# Editing a helical minibinder against a cold-shock protein

The surface covered by the binder lay on the β-strands and adjoining loops of a cold-shock protein from Bacteroidota. It offered exposed aromatic and aliphatic side chains, bordered by charged and polar ones.

Target sequence: MTGVVFLFNKAKGFGFIIPSNGDKEVFFESTECQPGIDQGDKVSFYICKENNVELAKMIKPLSIDNELPRRRAAGYQ

Starting binder, 88 residues: QVEEAIEEIARLTEAAFRNREAARRFLEMIRNMFAAIREEEDEEERRRLEIQLATRLVSFLRRQARNPRDRRIAQRIVQAIFDLIDQQ

Modelled complex:
Amino acid sequence: MTGVVFLFNKAKGFGFIIPSNGDKEVFFESTECQPGIDQGDKVSFYICKENNVELAKMIKPLSIDNELPRRRAAGYQ
Amino acid sequence: QVEEAIEEIARLTEAAFRNREAARRFLEMIRNMFAAIREEEDEEERRRLEIQLATRLVSFLRRQARNPRDRRIAQRIVQAIFDLIDQQ
């Protein structure tokens, strides 16, 4: 799934994602995020149901364009 | 005390969004769920209730906040509520 980080309190270690499909906000803990994710970022994630509560896990940045230039440079050597 | 801080957060919500009825409903929702969290002895179930409370708070405040300034205020309010939960 994809969405946007609506709120991220790094000091308290929690946040919420608004899914792109318009579903209700999904709670996440900062331990489920890759480093560098911040409020307002577009992310990929999946929903895990624990004790009848839905949580976002495996939260990764959606943008990866900054890796392509390095691979292109290496590919000609 | 926790209850006094909850009332201050409700007053902040009323002032920020200029909606007294919504702030009263918000306070009632918070007090009911906070009481349930404090009475729950099972750590896993208490965590479930905390996540439910947080989800309802974000949903409510998001509907009240229509501009970037109000959105920042809503985020501060949610953070203050989680500070209270941690003080238990």

The binder's third helix lay against the target's Phe6, Phe16, Ile18, Glu25, Phe27 and Val53, and its fourth helix met Phe6, Leu7, Lys12, Phe14 and Gln39. All structures and binding effects here were computed, and none was measured. Each design was made by editing the template, meaning the best binder up to that point.

## Design 1: glutamine 75 to lysine

The binder's Gln75, in helix 4, hydrogen-bonded to the target's Gln39 and Phe6 backbone. With lysine there, predicted binding persisted essentially unchanged, and the starting binder remained the template.

Lys75 found no lasting partner. The binder's Phe82 gained contact with target Leu7 and Asn9, and its Asp86 traded a salt bridge with Lys12 for a hydrogen bond to Asn9. These gains may have offset the losses.

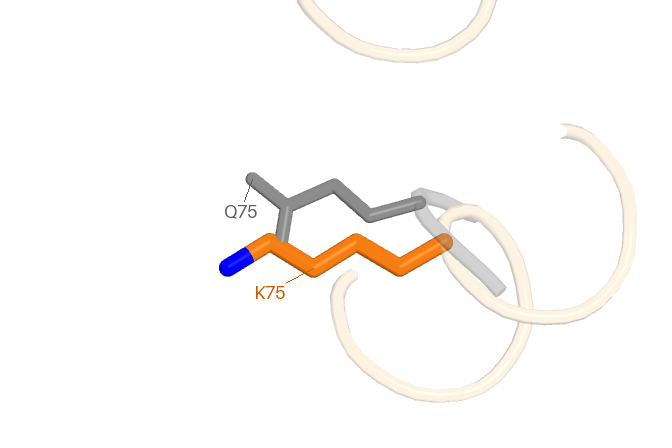
Glutamine 75 to lysine, with the old side chain gray and the new one orange; target residues, blue in the close-ups, are too distant to appear here. These views use one predicted model apiece and draw its polar contacts as dashes; only those that persist from model to model count as bonds in the text.

## Design 2: serine 59 to glycine

The binder's Ser59, in helix 3, only grazed the target's Glu25. The glycine variant was likely on par with the template and was set aside. Gly59 was just as peripheral, suggesting that the serine hydroxyl had contributed little.

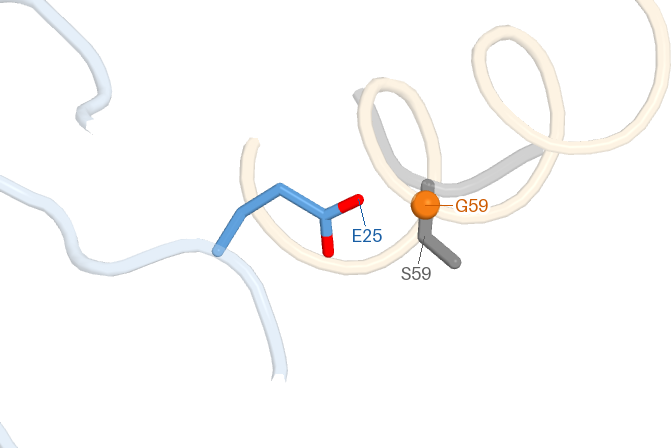
Serine 59 to glycine, beside target Glu25.

## Design 3: alanine 54 to valine

The binder's Ala54, in helix 3, rested against the target's Phe16. Valine produced no net change in predicted binding and was not kept. It touched the same ring, while binder Ser59 gained a hydrogen bond to target Glu25. The extra methyl groups were apparently tolerated without adding much.

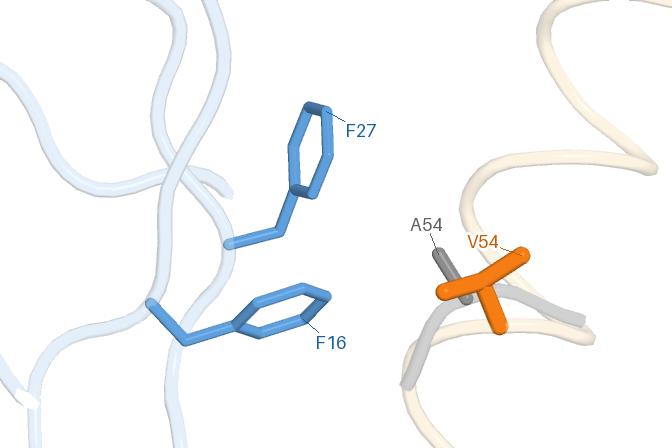
Alanine 54 to valine, with target Phe16 and Phe27.

## Design 4: valine 78 to isoleucine

The binder's Val78, in helix 4, leaned on the target's Leu7. Modelled binding by the isoleucine variant surpassed that of the template, which it replaced.

Ile78 still met Leu7, and binder Val58 now did too. The binder's Gln75 settled against target Gln39, and its Arg62 hydrogen-bonded to the Asp23 backbone. One more carbon probably filled the hydrophobic space around Leu7 better.

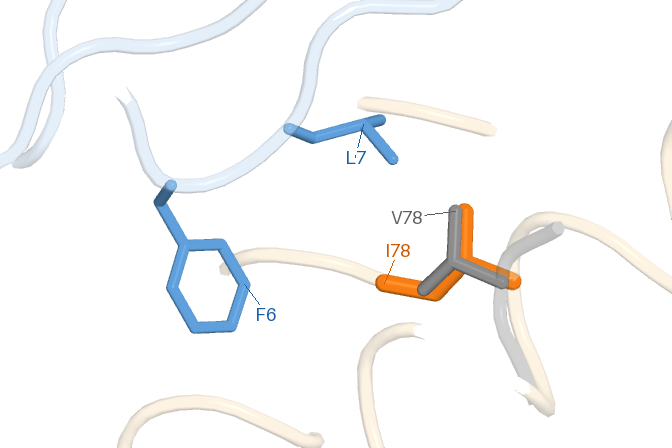
Valine 78 to isoleucine, with target Phe6 and Leu7.

## Design 5: phenylalanine 82 to tyrosine

The binder's Phe82, in helix 4, lay against the target's Phe14. With tyrosine there, predicted binding weakened sharply, and the template stayed. The complex could not be modelled reliably, so no contacts explained the loss. Perhaps the added hydroxyl did not fit this template's arrangement.

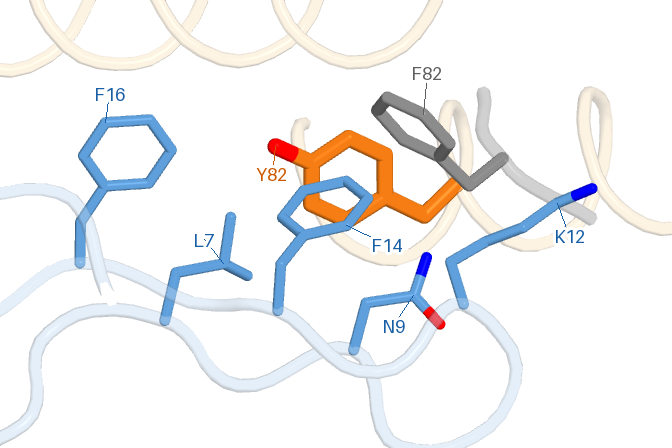
Phenylalanine 82 to tyrosine, with target Leu7, Asn9, Lys12, Phe14 and Phe16.

## Design 6: isoleucine 51 to asparagine and arginine 62 to histidine

In binder helix 3, Ile51 touched the target's Phe27, while Arg62 touched Ile18, hydrogen-bonded to the Asp23 backbone and formed a salt bridge with Glu25. The double variant was likely a poorer binder than the template and was dropped.

The new asparagine still met Phe27, and His62 lay against target Phe6 and Ile18 without the arginine's polar bonds. Binder Arg47 lost a hydrogen bond to the target's Lys12 backbone. Placing a polar amide against an aromatic ring may have been costly, but neither edit was isolated.

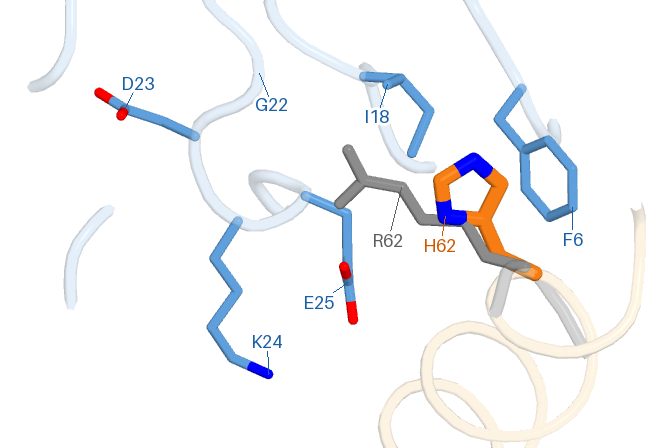
Arginine 62 to histidine, with target residues including Phe6, Ile18, Asp23 and Glu25.

## Design 7: glutamine 79 to asparagine

The binder's Gln79, in helix 4, only brushed the target's Asn9. Asparagine produced a loss in predicted binding, so the template stayed.

Asn79 lightly touched target Leu7 instead. Contacts from binder Val58 to Leu7 and from binder Gln75 to target Gln39 disappeared, suggesting that the shorter side chain unsettled its surroundings in this template.

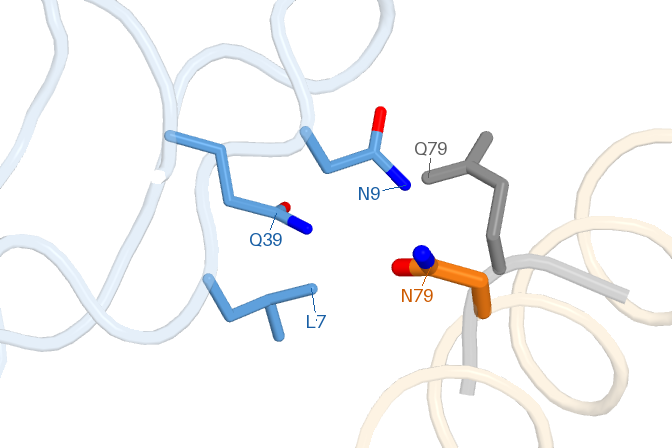
Glutamine 79 to asparagine, with target Leu7, Asn9 and Gln39.

## Design 8: glutamine 52 to arginine and glutamine 75 to histidine

The binder's Gln52, in helix 3, had no regular target partner, while Gln75 touched the target's Phe6 and Gln39 and hydrogen-bonded to the Phe6 backbone. Computed binding by the double variant trailed that of the template, and both edits were discarded.

Arg52 also went unpartnered. His75 kept the glutamine's contacts and added a hydrogen bond to Gln39. The backbone of binder Ser59 bonded to target Glu25, but binder Val58 left target Leu7. These mixed changes did not clearly explain the loss.

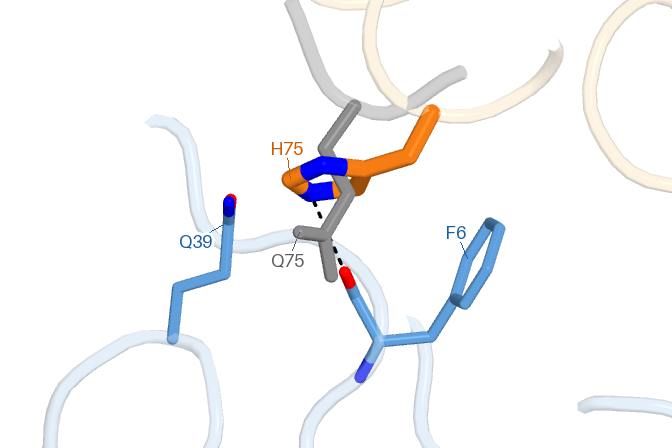
Glutamine 75 to histidine, with target Phe6 and Gln39.

## Design 9: glutamine 75 to arginine

The binder's Gln75 still sat against the target's Phe6 and Gln39, bonded to the Phe6 backbone. With arginine there, binding was expected to weaken, and the template stayed.

Arg75 touched both residues but lacked the hydrogen bond, and binder Val58 again left target Leu7. The longer side chain may have disturbed local packing; the missing bond was an incomplete explanation, since lysine had earlier shed it at no net cost.

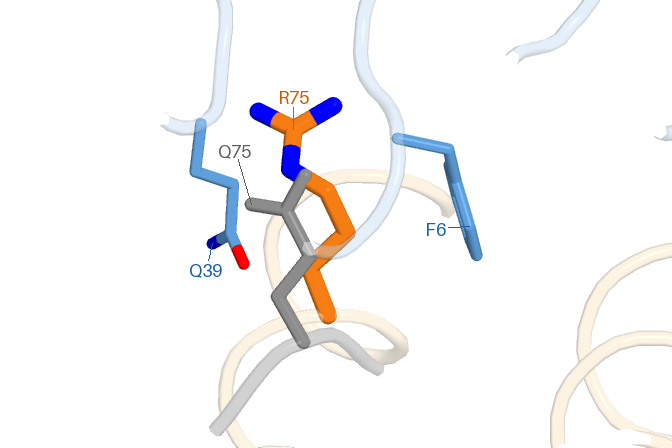
Glutamine 75 to arginine, with target Phe6 and Gln39.

## Design 10: arginine 62 to valine

The binder's Arg62 touched the target's Ile18 and made polar bonds to Glu25 and the Asp23 backbone. The valine variant was likely a better binder and became the template.

Val62 gave up those bonds and nestled against target Phe6 and Ile18. Binder Ile51 gained target Phe14 and binder Arg71 gained Ile18, although the binder's Ala54 left Phe16 and its Val58 left Leu7. A compact nonpolar group apparently suited this patch better than a flexible charged one, whose exposed salt bridge had to compete with water.

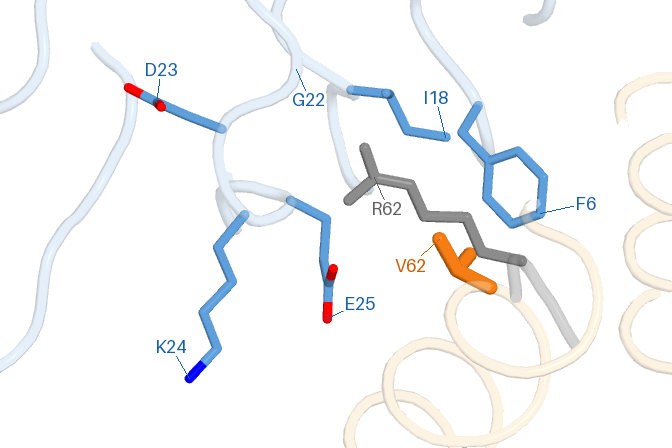
Arginine 62 to valine, with target residues including Phe6, Ile18, Asp23 and Glu25.

## Design 11: alanine 54 to valine and aspartate 86 to glutamine

The binder's Ala54 now touched the target's Phe14, and Asp86, in helix 4, formed a salt bridge with target Lys12. Together the edits produced a large loss in predicted binding and were dropped.

No dependable pose emerged. Valine's earlier neutrality cast suspicion on removing the charge opposite Lys12, but the template had since changed, so either edit could have been responsible.

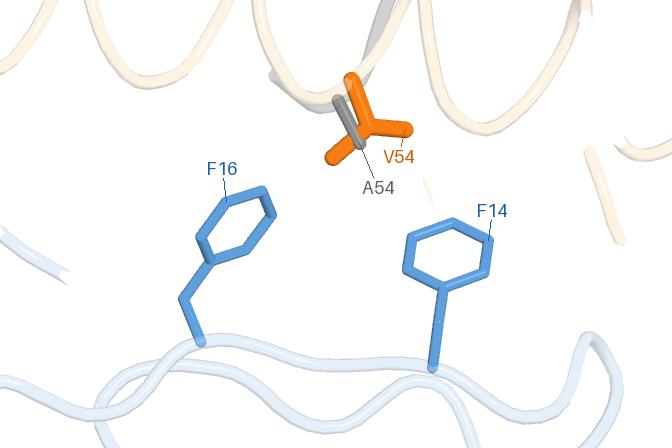
Alanine 54 to valine, with target Phe14 and Phe16.

## Design 12: isoleucine 51 to tyrosine

The binder's Ile51 contacted the target's Phe14 and Phe27. Predicted binding by the tyrosine variant fell far behind that of the template, which was retained. The binder's placement became uncertain, leaving no contacts to interpret. A large, rigid ring may not have fitted beside the two phenylalanines.

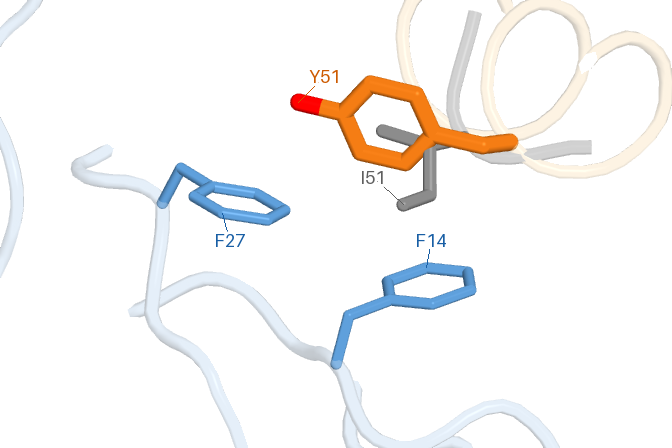
Isoleucine 51 to tyrosine, with target Phe14 and Phe27.

## Design 13: alanine 54 to leucine and serine 59 to histidine

The binder's Ala54 touched the target's Phe14, and Ser59 skimmed target Glu25. With both edits applied, modelled binding strengthened, giving a new template.

The binder shifted. Leu54 lay on target Phe16, while His59 reached target Lys24 and Glu25 and hydrogen-bonded to the latter. The binder's Arg48, Ile51 and Val62 gained contact with the target's Asn51, Val53 and Glu25, respectively, while binder Arg47 and Glu50 released the loop around Lys12. The longer side chains probably supported a better seating, though their contributions could not be separated.

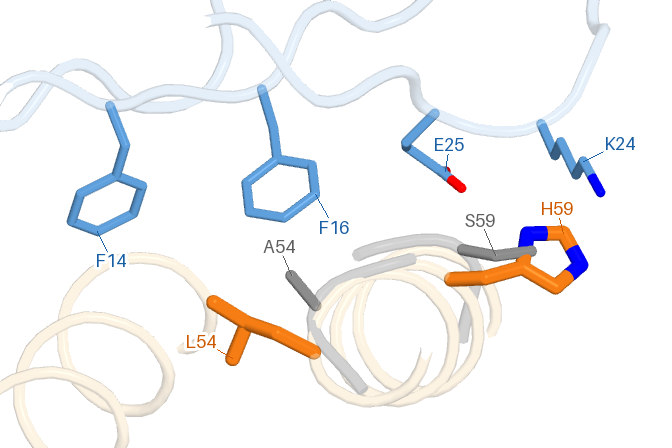
Alanine 54 to leucine and serine 59 to histidine, with target Phe14, Phe16, Lys24 and Glu25.

## Design 14: valine 58 to isoleucine and phenylalanine 82 to methionine

The binder's Val58, in helix 3, met the target's Phe6, Phe16 and Glu25, while Phe82 met Lys12 and Phe14. The double variant was likely a much poorer binder than the template and was discarded.

Ile58 kept the same partners, and Met82 touched target Leu7 and Phe14 but not Lys12. Binder Arg48 and Ile51 lost target Asn51 and Val53, respectively. Crowding at 58 or removal of the ring at 82 could each have loosened the fit.

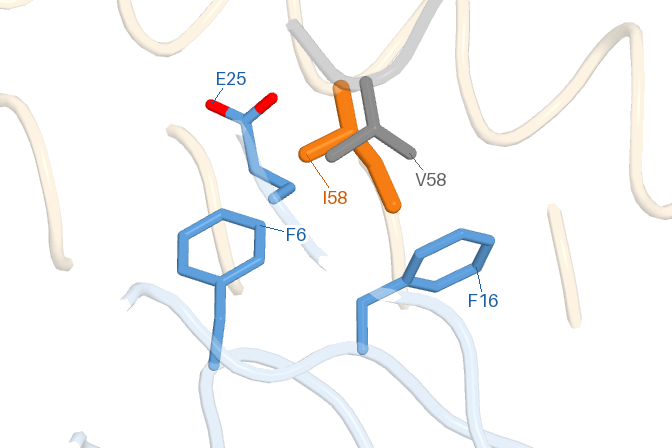
Valine 58 to isoleucine, with target Phe6, Phe16 and Glu25.

## Design 15: phenylalanine 82 to tyrosine

The binder's Phe82 lay against the target's Lys12 and Phe14. Introduced into this template, tyrosine produced a gain in predicted binding and was carried forward.

Tyr82 kept both partners, and binder Asp83 gained a salt bridge with Lys12, although the binder's Val58 left target Phe6 and its Val62 left Ile18. The same edit had fared very badly in design 5. The intervening shift may have given the hydroxyl room, a reminder that an edit's effect depends on its background.

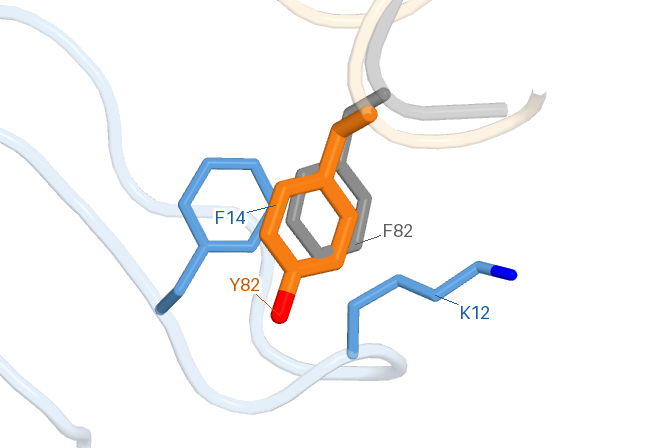
Phenylalanine 82 to tyrosine, with target Lys12 and Phe14.

## Design 16: glutamine 75 to asparagine

The binder's Gln75 now touched the target's Phe6 and Leu7, still bonded to the Phe6 backbone. Computed binding by the asparagine variant trailed the template's by a wide margin, and glutamine stayed. No trustworthy pose was obtained. An amide one carbon shorter may have been unable to reach the backbone in this seating.

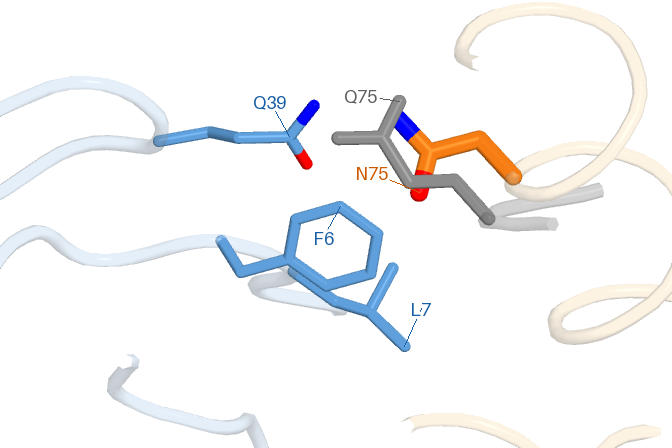
Glutamine 75 to asparagine, with target Phe6, Leu7 and Gln39.

## Design 17: glutamine 75 to histidine

The edit again replaced binder Gln75, with its backbone hydrogen bond and its contacts to target Phe6 and Leu7. With histidine alone, predicted binding weakened greatly, and the template stayed.

His75 kept those interactions and also bonded to target Gln39. The binder's Val58 and Val62 regained target Phe6 and Ile18, but its Arg48 left target Asn51 and its Ile51 left target Leu55. The ring may have tilted the binder, though the contacts hardly explained so large a loss.

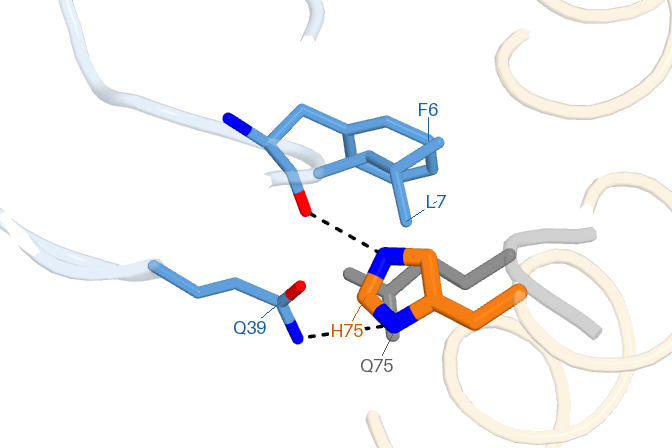
Glutamine 75 to histidine, with target Phe6, Leu7 and Gln39.

## Design 18: arginine 48 to alanine and glutamine 79 to asparagine

The binder's Arg48, in helix 3, touched the target's Asn51 and Val53 and hydrogen-bonded to the Asn51 backbone. Binder Gln79 hydrogen-bonded to target Asn9. The double variant was likely a better binder and became the template.

Ala48 made only glancing contact with the arginine's partners, while Asn79 kept the bond to Asn9, which it had not formed in design 7. Shorter side chains have less motion to lose on binding, which may have helped here, but neither edit could be credited alone.

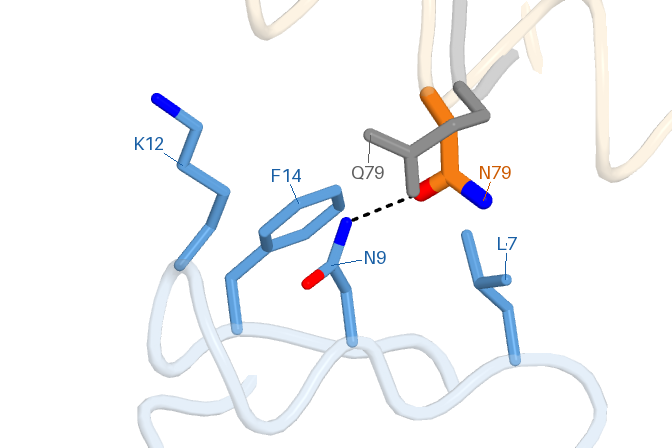
Glutamine 79 to asparagine, with target Leu7, Asn9, Lys12 and Phe14.

## Design 19: valine 62 to isoleucine

The binder's Val62 touched the target's Phe6 and Glu25. Isoleucine produced no net change in predicted binding, so valine stayed. Ile62 additionally reached target Ile18, but either branched nonpolar side chain seemed adequate.

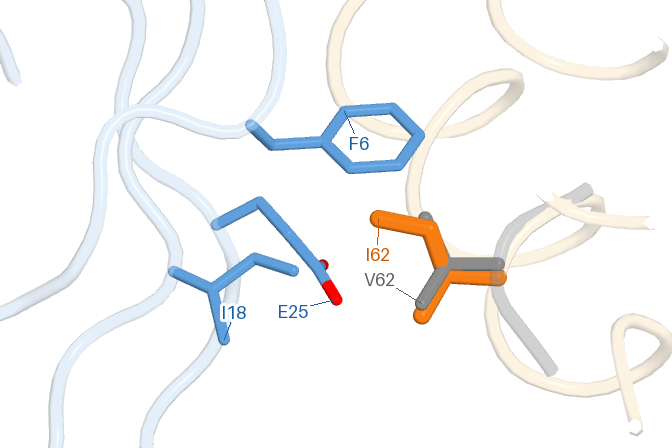
Valine 62 to isoleucine, with target Phe6, Ile18 and Glu25.

## The final binder

Design 18 was the best overall, with a confidently modelled interface and far better predicted binding than the start. It carried Ala48, Leu54, His59, Val62, Ile78, Asn79 and Tyr82 in place of the original residues.

Final sequence: QVEEAIEEIARLTEAAFRNREAARRFLEMIRNMFAAIREEEDEEERRALEIQLLTRLVHFLVRQARNPRDRRIAQRIINAIYDLIDQQ

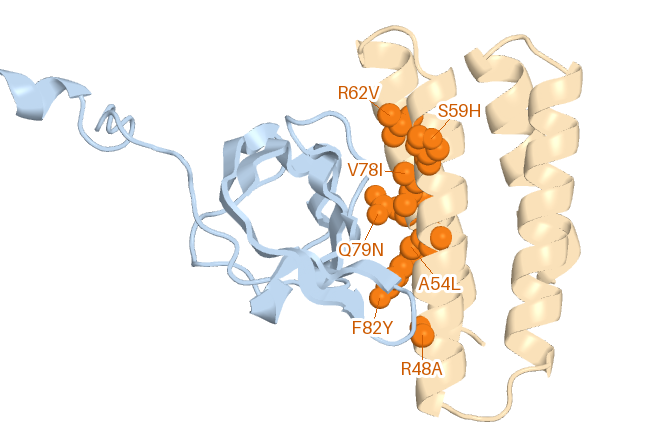
The final complex, with the target pale blue, the binder pale orange and the side chains that differ from the start as orange spheres.

## What this target wanted from a binder

The predictions favored aliphatic side chains over the target's exposed strands. Binder Ile51 covered target Phe27, Val53 and Leu55; binder Leu54, Thr55 and Val58 gathered on Phe16; valine or isoleucine at 62 met Phe6; and binder Ile78 covered Phe6 and Leu7. An aromatic ring at 82 lay against target Phe14 and Lys12, with tyrosine favored only in the later background.

Around that core, the favored binder placed polar partners: His59 for target Glu25, Asn79 for target Asn9, and Asp83 and Asp86 for target Lys12. At 75, nothing tried beat glutamine, which bonded to the target's Phe6 backbone and Gln39.

The predictions argued against tyrosine at 51, arginine at 62, and asparagine, histidine or arginine at 75. Asparagine at 51, isoleucine at 58, methionine at 82 and glutamine at 86 were suspect, but appeared only in paired edits. Throughout, overall fit seemed to matter more than keeping any one hydrogen bond or salt bridge.